# Minibinder design against a Brevibacillus DUF3870 protein

The binder covered a β-sheet face of the DUF3870 domain-containing protein from Brevibacillus, along with neighbouring loops and parts of the flanking helices. Nonpolar side chains filled the middle of this surface, and charged and polar ones lined its edges. All structures and binding effects described here came from computation, and none was measured.

Target sequence, possibly one domain of the protein: MSRSNSLVMTAGFAEFPKDTSLHEVYRMIGCVMIVDKETETIHDISFTFVMELSNQFLANLLRGVSLRNGLDEVRKRLKESIKVPGVGAIQYAIQQAYDRYCELK

Starting binder, 79 residues: SEEERQVDSLSELASFVIEQLKHNKDIKELAKQAVKIFFKVVRILDYEDLRRIYRSFLKEVKEIYKGDKDILEFVDEYQ

This is the structural model for those sequences.
Amino acid sequence: MSRSNSLVMTAGFAEFPKDTSLHEVYRMIGCVMIVDKETETIHDISFTFVMELSNQFLANLLRGVSLRNGLDEVRKRLKESIKVPGVGAIQYAIQQAYDRYCELK
Amino acid sequence: SEEERQVDSLSELASFVIEQLKHNKDIKELAKQAVKIFFKVVRILDYEDLRRIYRSFLKEVKEIYKGDKDILEFVDEYQ
């Protein structure tokens, strides 16, 4: 079923800290977030990771999360479930996508 | 406009991915993943300008990986 009239897409980007191996390997990460503006929930989200399982895990973790109180629930879920270097860059890319979503409203 | 901002976002993301691939062709799994992401986006939003950006993106990927049968066959599946 199509929900294209209620769905909007935004993107955000972040650079990994320059003094990390993540920066040497990946340099940057991009985030695509599709938001249902009627319910203000994440309809889908993807990242420019080379590992498909990581993208599926992040998408499943965040799909359906409400954005009505900003990114508090997103940050909580990431902190509880992601225990790897680079989570800060992931959060920053999502924050930029969210800020752009707020500009659409 | 809402559509214009979404077009700009996809265009920026496409440029970002192309620059990464030009910097390091060895991460061709990133190319496959980006194609899947963009394919999903343009199916969901169904704007002509987004489809145009997507087709341009695919052409750039094909050029970067000219001669790579695996990538070219993958891209053809997502045309």
């Amino acid at each position: 079923m199509s929900r294209s009239n209620s769905l909007v897409m935004t993107a955000g980007f972040a650079e990994f800290p320059k003094d990390t191996s993540l920066h040497e390997v990946y340099r940057m990460i991009g985030c695509v977030m599709i938001v249902d503006k009627e319910t203000e929930t994440i309809h889908d989200i993807s990242f420019t990771f080379v590992m498909e399982l990581s993208n599926q895990f992040l998408a499943n973790l965040l799909r359906g999360v409400s954005l009505r109180n900003g990114l508090d629930e997103v940050r909580k879920r990431l902190k509880e479930s992601i225990k790897v270097p680079g989570v800060g860059a992931i959060q920053y890319a999502i924050q930029q996508a969210y800020d752009r979503y707020c500009e659409l409203k | 406009s809402e559509e214009e901002r979404q077009v700009d976002s996809l265009s920026e993301l496409a440029s970002f991915v192309i620059e990464q691939l030009k910097h390091n062709k060895d991460i061709k799994e990133l190319a496959k993943q980006a194609v899947k992401i963009f394919f999903k986006v343009v199916r969901i939003l169904d704007y002509e300008d987004l489809r145009r950006i997507y087709r341009s993106f695919l052409k750039e990927v094909k050029e970067i990986y000219k001669g790579d049968k695996d990538i070219l066959e993958f891209v053809d599946e997502y045309q």

The binder met the target with two helices. Helix 1 ran across target residues V8, M9, F13 and V32 to the stretch from M28 to G30, while helix 2 lay beside it over target residues D44, S46 and T48. Each candidate was compared with the baseline, meaning the best design up to that point, and all substitutions were in the binder.

Candidate 1. The binder bearing S9V was predicted to stick to the target better than the starting design. The serine, in helix 1, had rested against target M9, and valine kept that contact and extended it to target T10. A small hydroxyl group offers little to a methionine, so the gain plausibly came from covering the strand with more nonpolar surface. Contacts also shifted farther away, with binder F16 and Q20 reaching target F49. S9V became part of the baseline.

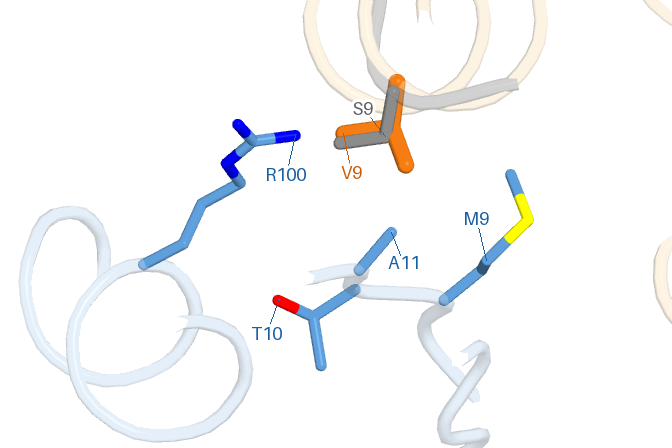
S9V with target M9, T10, A11 and R100, showing the old side chain in gray, the new one in orange and target residues in blue. Each close-up shows one of several predicted models, with close polar atoms joined by dashes; the text goes by what most predictions agree on, which may be fewer bonds.

Candidate 2. Should I37M be adopted, the prediction ran, the target would be held more weakly. The isoleucine, in helix 2, had sat against target V32 and S46, and methionine touched both and added target T48. The contacts therefore did not explain the decline, although a flexible chain can cost more to hold in place than a branched one. I37 was retained.

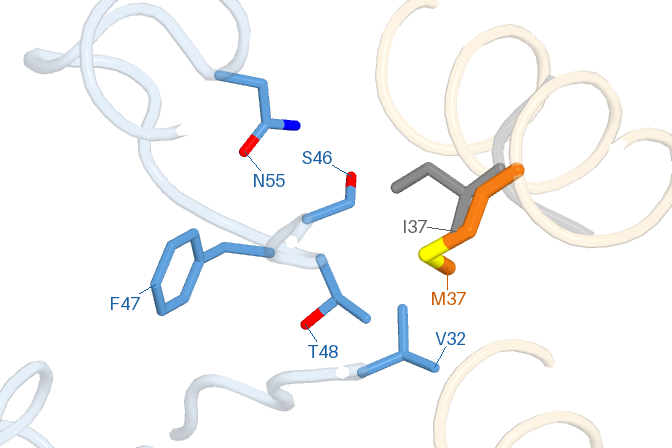
I37M with target V32, S46, F47, T48 and N55.

Candidate 3. Next to the baseline, the L30Q variant was predicted to bind the target about equally well. In the baseline, this helix 2 leucine leaned on target Y26 and F49, and glutamine did the same. A salt bridge between binder K36 and target E52 disappeared at no evident cost. The site seemed to accept a polar tip, perhaps because the glutamine's carbon stem could still lie along the rings. The baseline was unchanged.

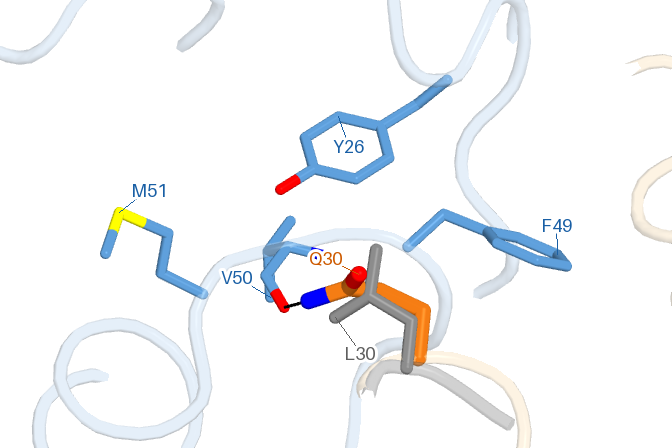
L30Q with target Y26, F49, V50 and M51.

Candidate 4. The binder bearing L10V was predicted to stick to the target far worse than the baseline. The leucine, in helix 1, had lain against target M9. With valine the complex could not be modelled reliably, so there were no new contacts to compare. Valine is shorter and less favorable in a helix, and it may have undermined either the fit around M9 or the binder's own fold. L10 stayed.

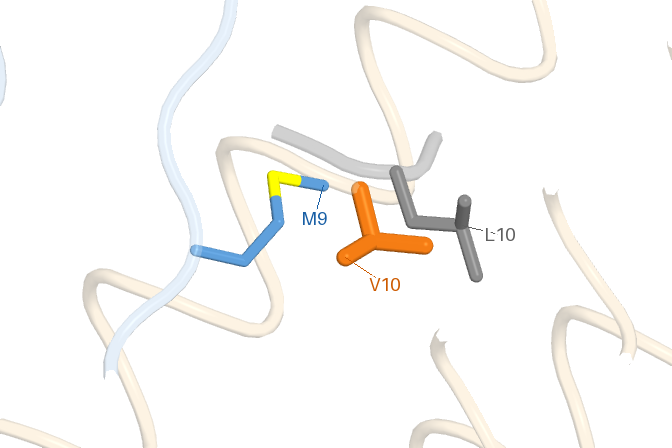
L10V with target M9.

Candidate 5. With Q33G adopted, the target was expected to be held about as tightly as before. The glutamine, in helix 2, had formed a hydrogen bond to the backbone of target V50, whereas glycine made no persistent contact. That bond to a loop apparently contributed little, as is common where water can supply an equivalent partner. The substitution was not carried forward.

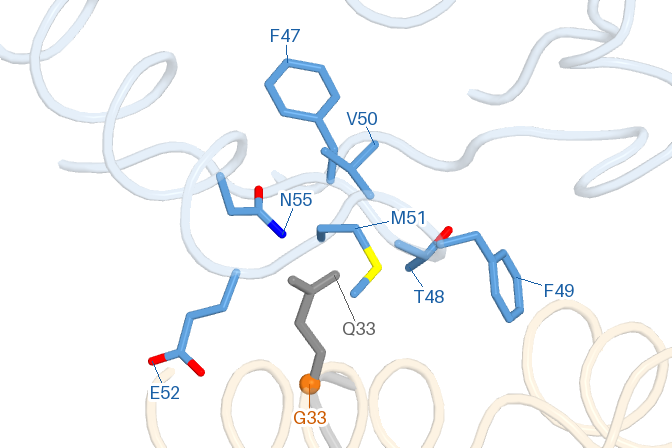
Q33G with target F47, T48, F49, V50, M51, E52 and N55.

Candidate 6. Compared with the baseline, the V9I variant had about the same predicted binding. Isoleucine lay against target M9 and T10 just as valine had, and the salt bridge from binder K36 to target E52 was lost. The extra carbon seemed to fit without finding a new partner. V9 remained in the baseline.

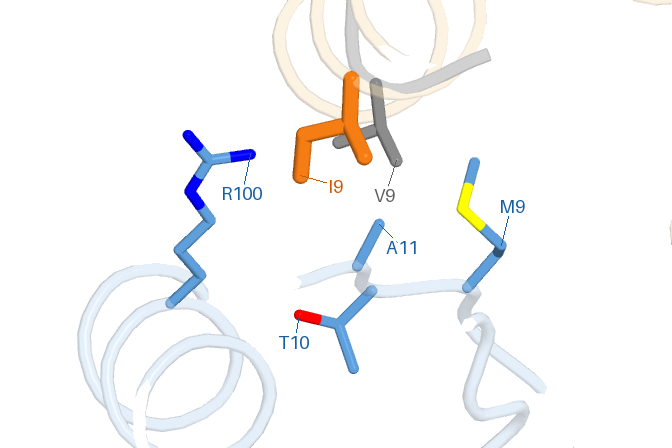
V9I with target M9, T10, A11 and R100.

Candidate 7. The binder bearing E12M was modelled as sticking to the target worse than the baseline. The glutamate, in helix 1, had both touched target F13 and formed a salt bridge with target R100. Methionine stayed in contact with each but could not pair with the arginine's charge. Hydrogen bonds gained by binder Q20 and Q33 did not make up the difference, which suggested that the negative charge was useful here. E12 was kept.

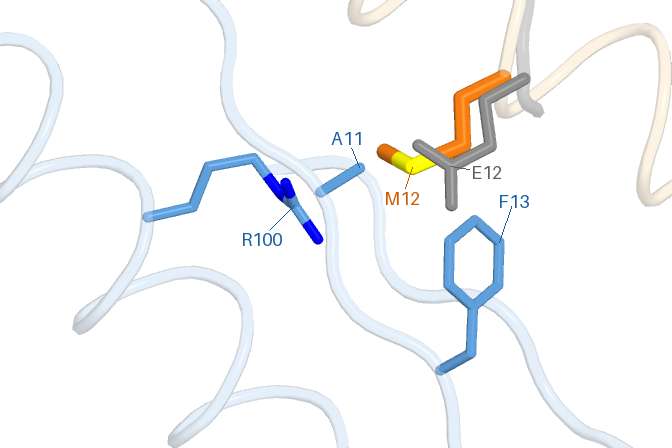
E12M with target A11, F13 and R100.

Candidate 8. Were L13I adopted, the target would be held about equally tightly, according to the prediction. The leucine, in helix 1, had lain against target F13 and V32. Isoleucine kept V32 and exchanged F13 for target A11, while binder Q20 gained a hydrogen bond to the backbone of target Y26. This nonpolar patch seemed to tolerate a different shape at the same volume. The baseline did not change.

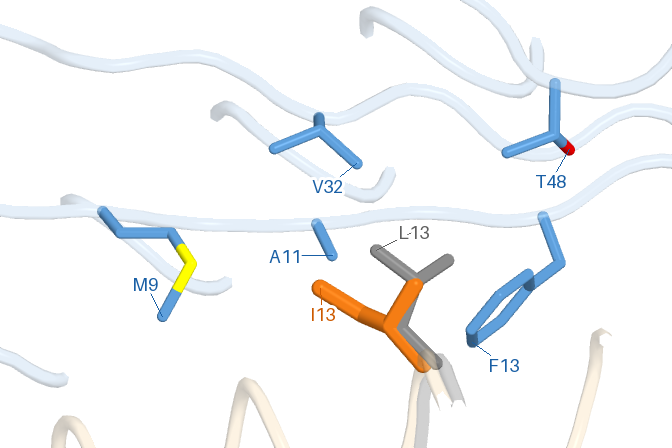
L13I with target M9, A11, F13, V32 and T48.

Candidate 9. Next to the baseline, the V9I+L13V variant was predicted to bind the target better. Binder I9 kept target M9 and T10 and now also reached target R100, while the smaller V13 gave up target F13 and held on to V32. Binder F16 moved from target F49 to T48, and binder Q20 bonded to the backbone of target Y26. One reading is that more bulk at position 9 and less at 13 let helix 1 settle differently on the sheet. V9I alone had made little difference, but L13V was never tried alone, so the gain could have come from it or from the pairing. Both substitutions entered the baseline.

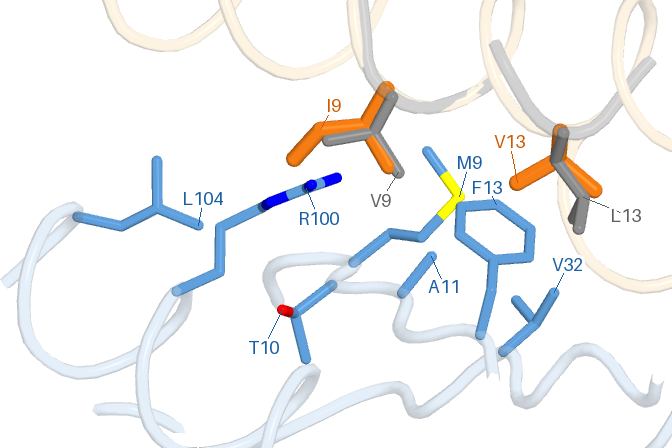
V9I+L13V with target M9, T10, A11, F13, V32, R100 and L104.

Candidate 10. The binder bearing Q33G, now on the new baseline, was predicted to stick about as well as that baseline. Here the glutamine only grazed target F47, F49, V50, E52 and N55, and glycine again had no lasting contact. Binder E2 lost its salt bridge to target K37, and binder L30 shifted from target T48 to Y26 and F49. As in candidate 5, the side chain looked dispensable, but removing it brought no benefit and Q33 stayed.

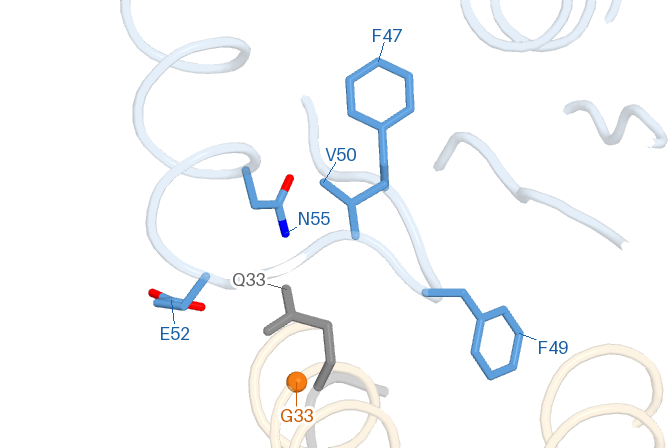
Q33G with target F47, F49, V50, E52 and N55.

Candidate 11. Adopting F16Y was expected to leave the target held more weakly. The phenylalanine, in helix 1, had nestled among target F13, M28, I29, G30 and T48. Tyrosine kept F13 and M28, touched target F49 and formed a hydrogen bond to the M28 backbone, but it lost I29, G30 and T48. Since glycine has no side chain, G30 leaves room for a ring to lie close to the sheet. The added hydroxyl probably displaced the ring from that spot, at a cost the new bond did not repay. F16 was retained.

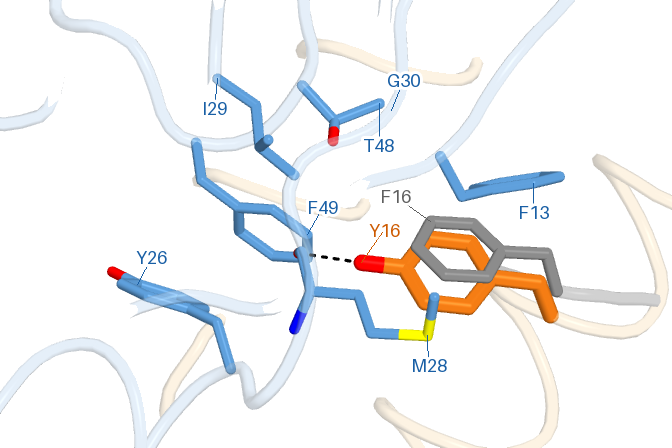
F16Y with target F13, Y26, M28, I29, G30, T48 and F49.

Candidate 12. Against the baseline, the Q6N variant was predicted to bind the target worse. The glutamine, in helix 1, had lain along target V8 and M9 and formed a hydrogen bond to the M9 backbone. Asparagine, one carbon shorter, preserved the bond but lost the packing, and binder V41 and L45 also came away from M9. The length of the side chain thus seemed to matter along with its amide. Q6 was kept.

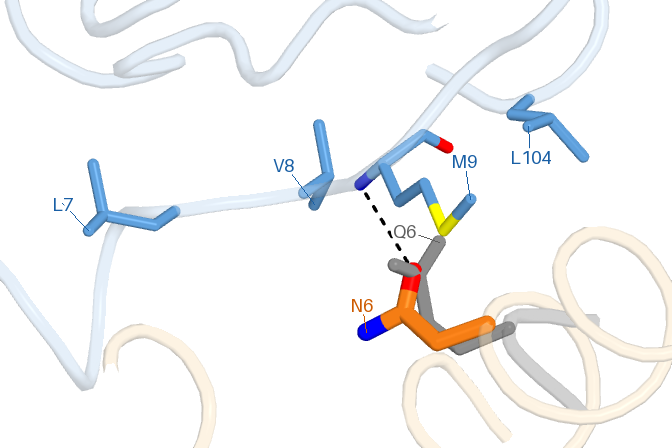
Q6N with target L7, V8, M9 and L104.

Candidate 13. The binder bearing V13A was predicted to stick to the target far worse than the baseline. Valine had covered target V32, whereas alanine touched only target F13. Helix 2 also lost contacts, including binder K40 with target S46, binder I44 with target I34 and binder L45 with target M9. Leucine, isoleucine and valine at position 13 had all reached V32, so a lone methyl group probably left a gap in the middle of the interface. V13 stayed.

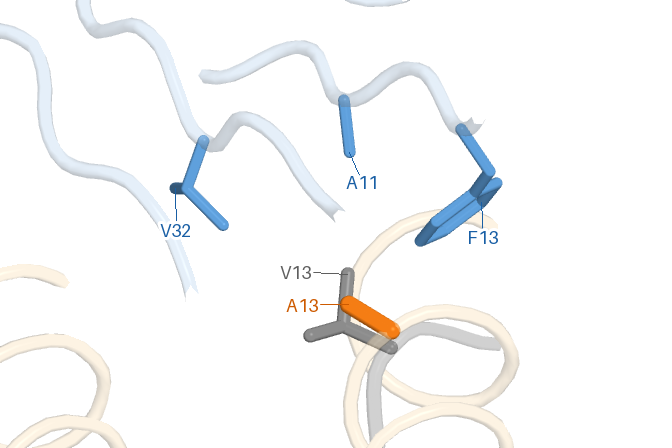
V13A with target A11, F13 and V32.

Candidate 14. Should L30T be adopted, the modelled hold on the target would be about as tight. In this baseline the leucine rested on target T48, and threonine touched target F49 instead. A few polar contacts elsewhere came and went. Together with L30Q, this suggested that position 30 did not require a large nonpolar side chain. The substitution was not carried forward.

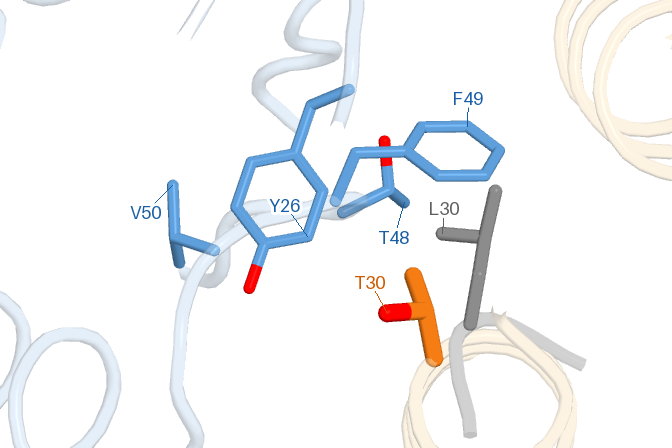
L30T with target Y26, T48, F49 and V50.

Candidate 15. Next to the baseline, the R5Q+I37M variant was predicted to bind about equally well. Glutamine at position 5, in helix 1, lay against target L104 as arginine had. Methionine at 37 kept target V32 and S46 but lost T48, and binder K40 lost its hydrogen bond to S46. I37M alone had been unfavorable in candidate 2, so either R5Q offset it or the newer baseline accommodated it better. The contacts did not settle which, and neither substitution was kept.

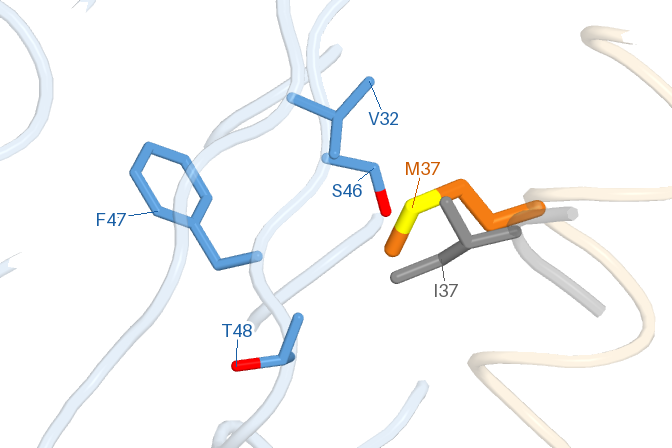
I37M with target V32, S46, F47 and T48.

Candidate 16. The binder bearing I9T+V13A was predicted to stick to the target far worse than the baseline. Threonine still touched target M9 and T10, and it replaced isoleucine's packing against target R100 with a hydrogen bond. Alanine again lost target V32 and only brushed F13, while binder L45 came away from target M9. V13A alone had caused a large drop, so the effect of I9T could not be judged, except that it did not rescue the design. Both were discarded.

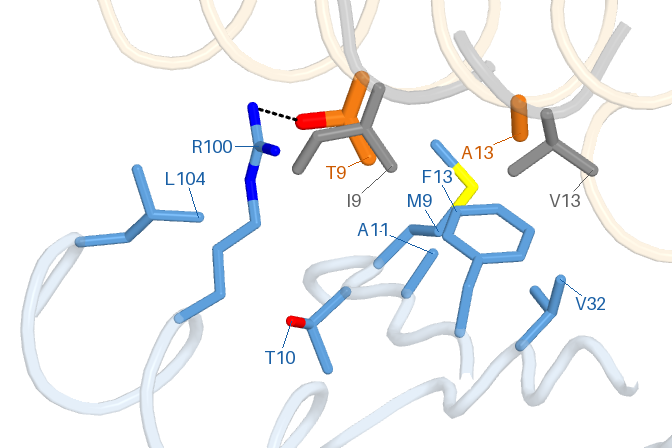
I9T+V13A with target M9, T10, A11, F13, V32, R100 and L104.

The best design overall was candidate 9, which differed from the start by S9I+L13V. It was predicted to bind far better than the starting design, and its interface was modelled with confidence.

Final binder: SEEERQVDILSEVASFVIEQLKHNKDIKELAKQAVKIFFKVVRILDYEDLRRIYRSFLKEVKEIYKGDKDILEFVDEYQ

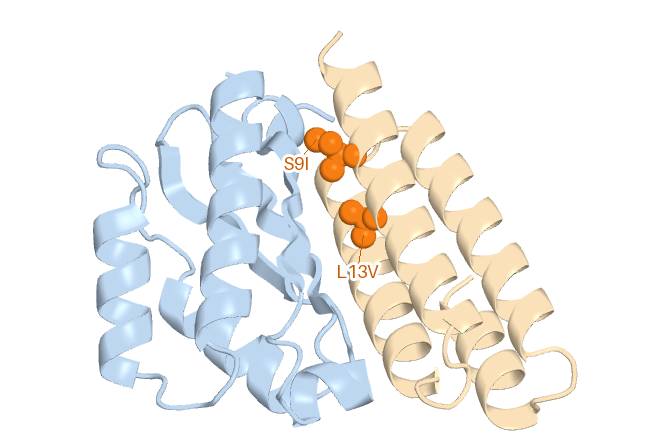
The whole final complex, with the target in pale blue, the binder in pale orange and the side chains that differ from the start as orange spheres.

For this target, the predictions favored a closely fitted nonpolar centre carried by helix 1. That meant valine or isoleucine at binder position 9 over target M9 and T10, leucine at 10 beside M9, and phenylalanine at 16 over target G30. Position 13 needed an aliphatic side chain large enough to reach target V32, with V13 paired with I9 faring best. Among polar residues, the predictions favored glutamine at 6, long enough to lie along the target strand while bonding to its backbone, and glutamate at 12 opposite target R100. In helix 2, isoleucine was the safer choice at 37, while positions 30 and 33 tolerated the changes tried. The changes to avoid were shortening Q6 or L10, reducing position 13 to alanine, removing the charge at 12 and adding a hydroxyl to the ring at 16.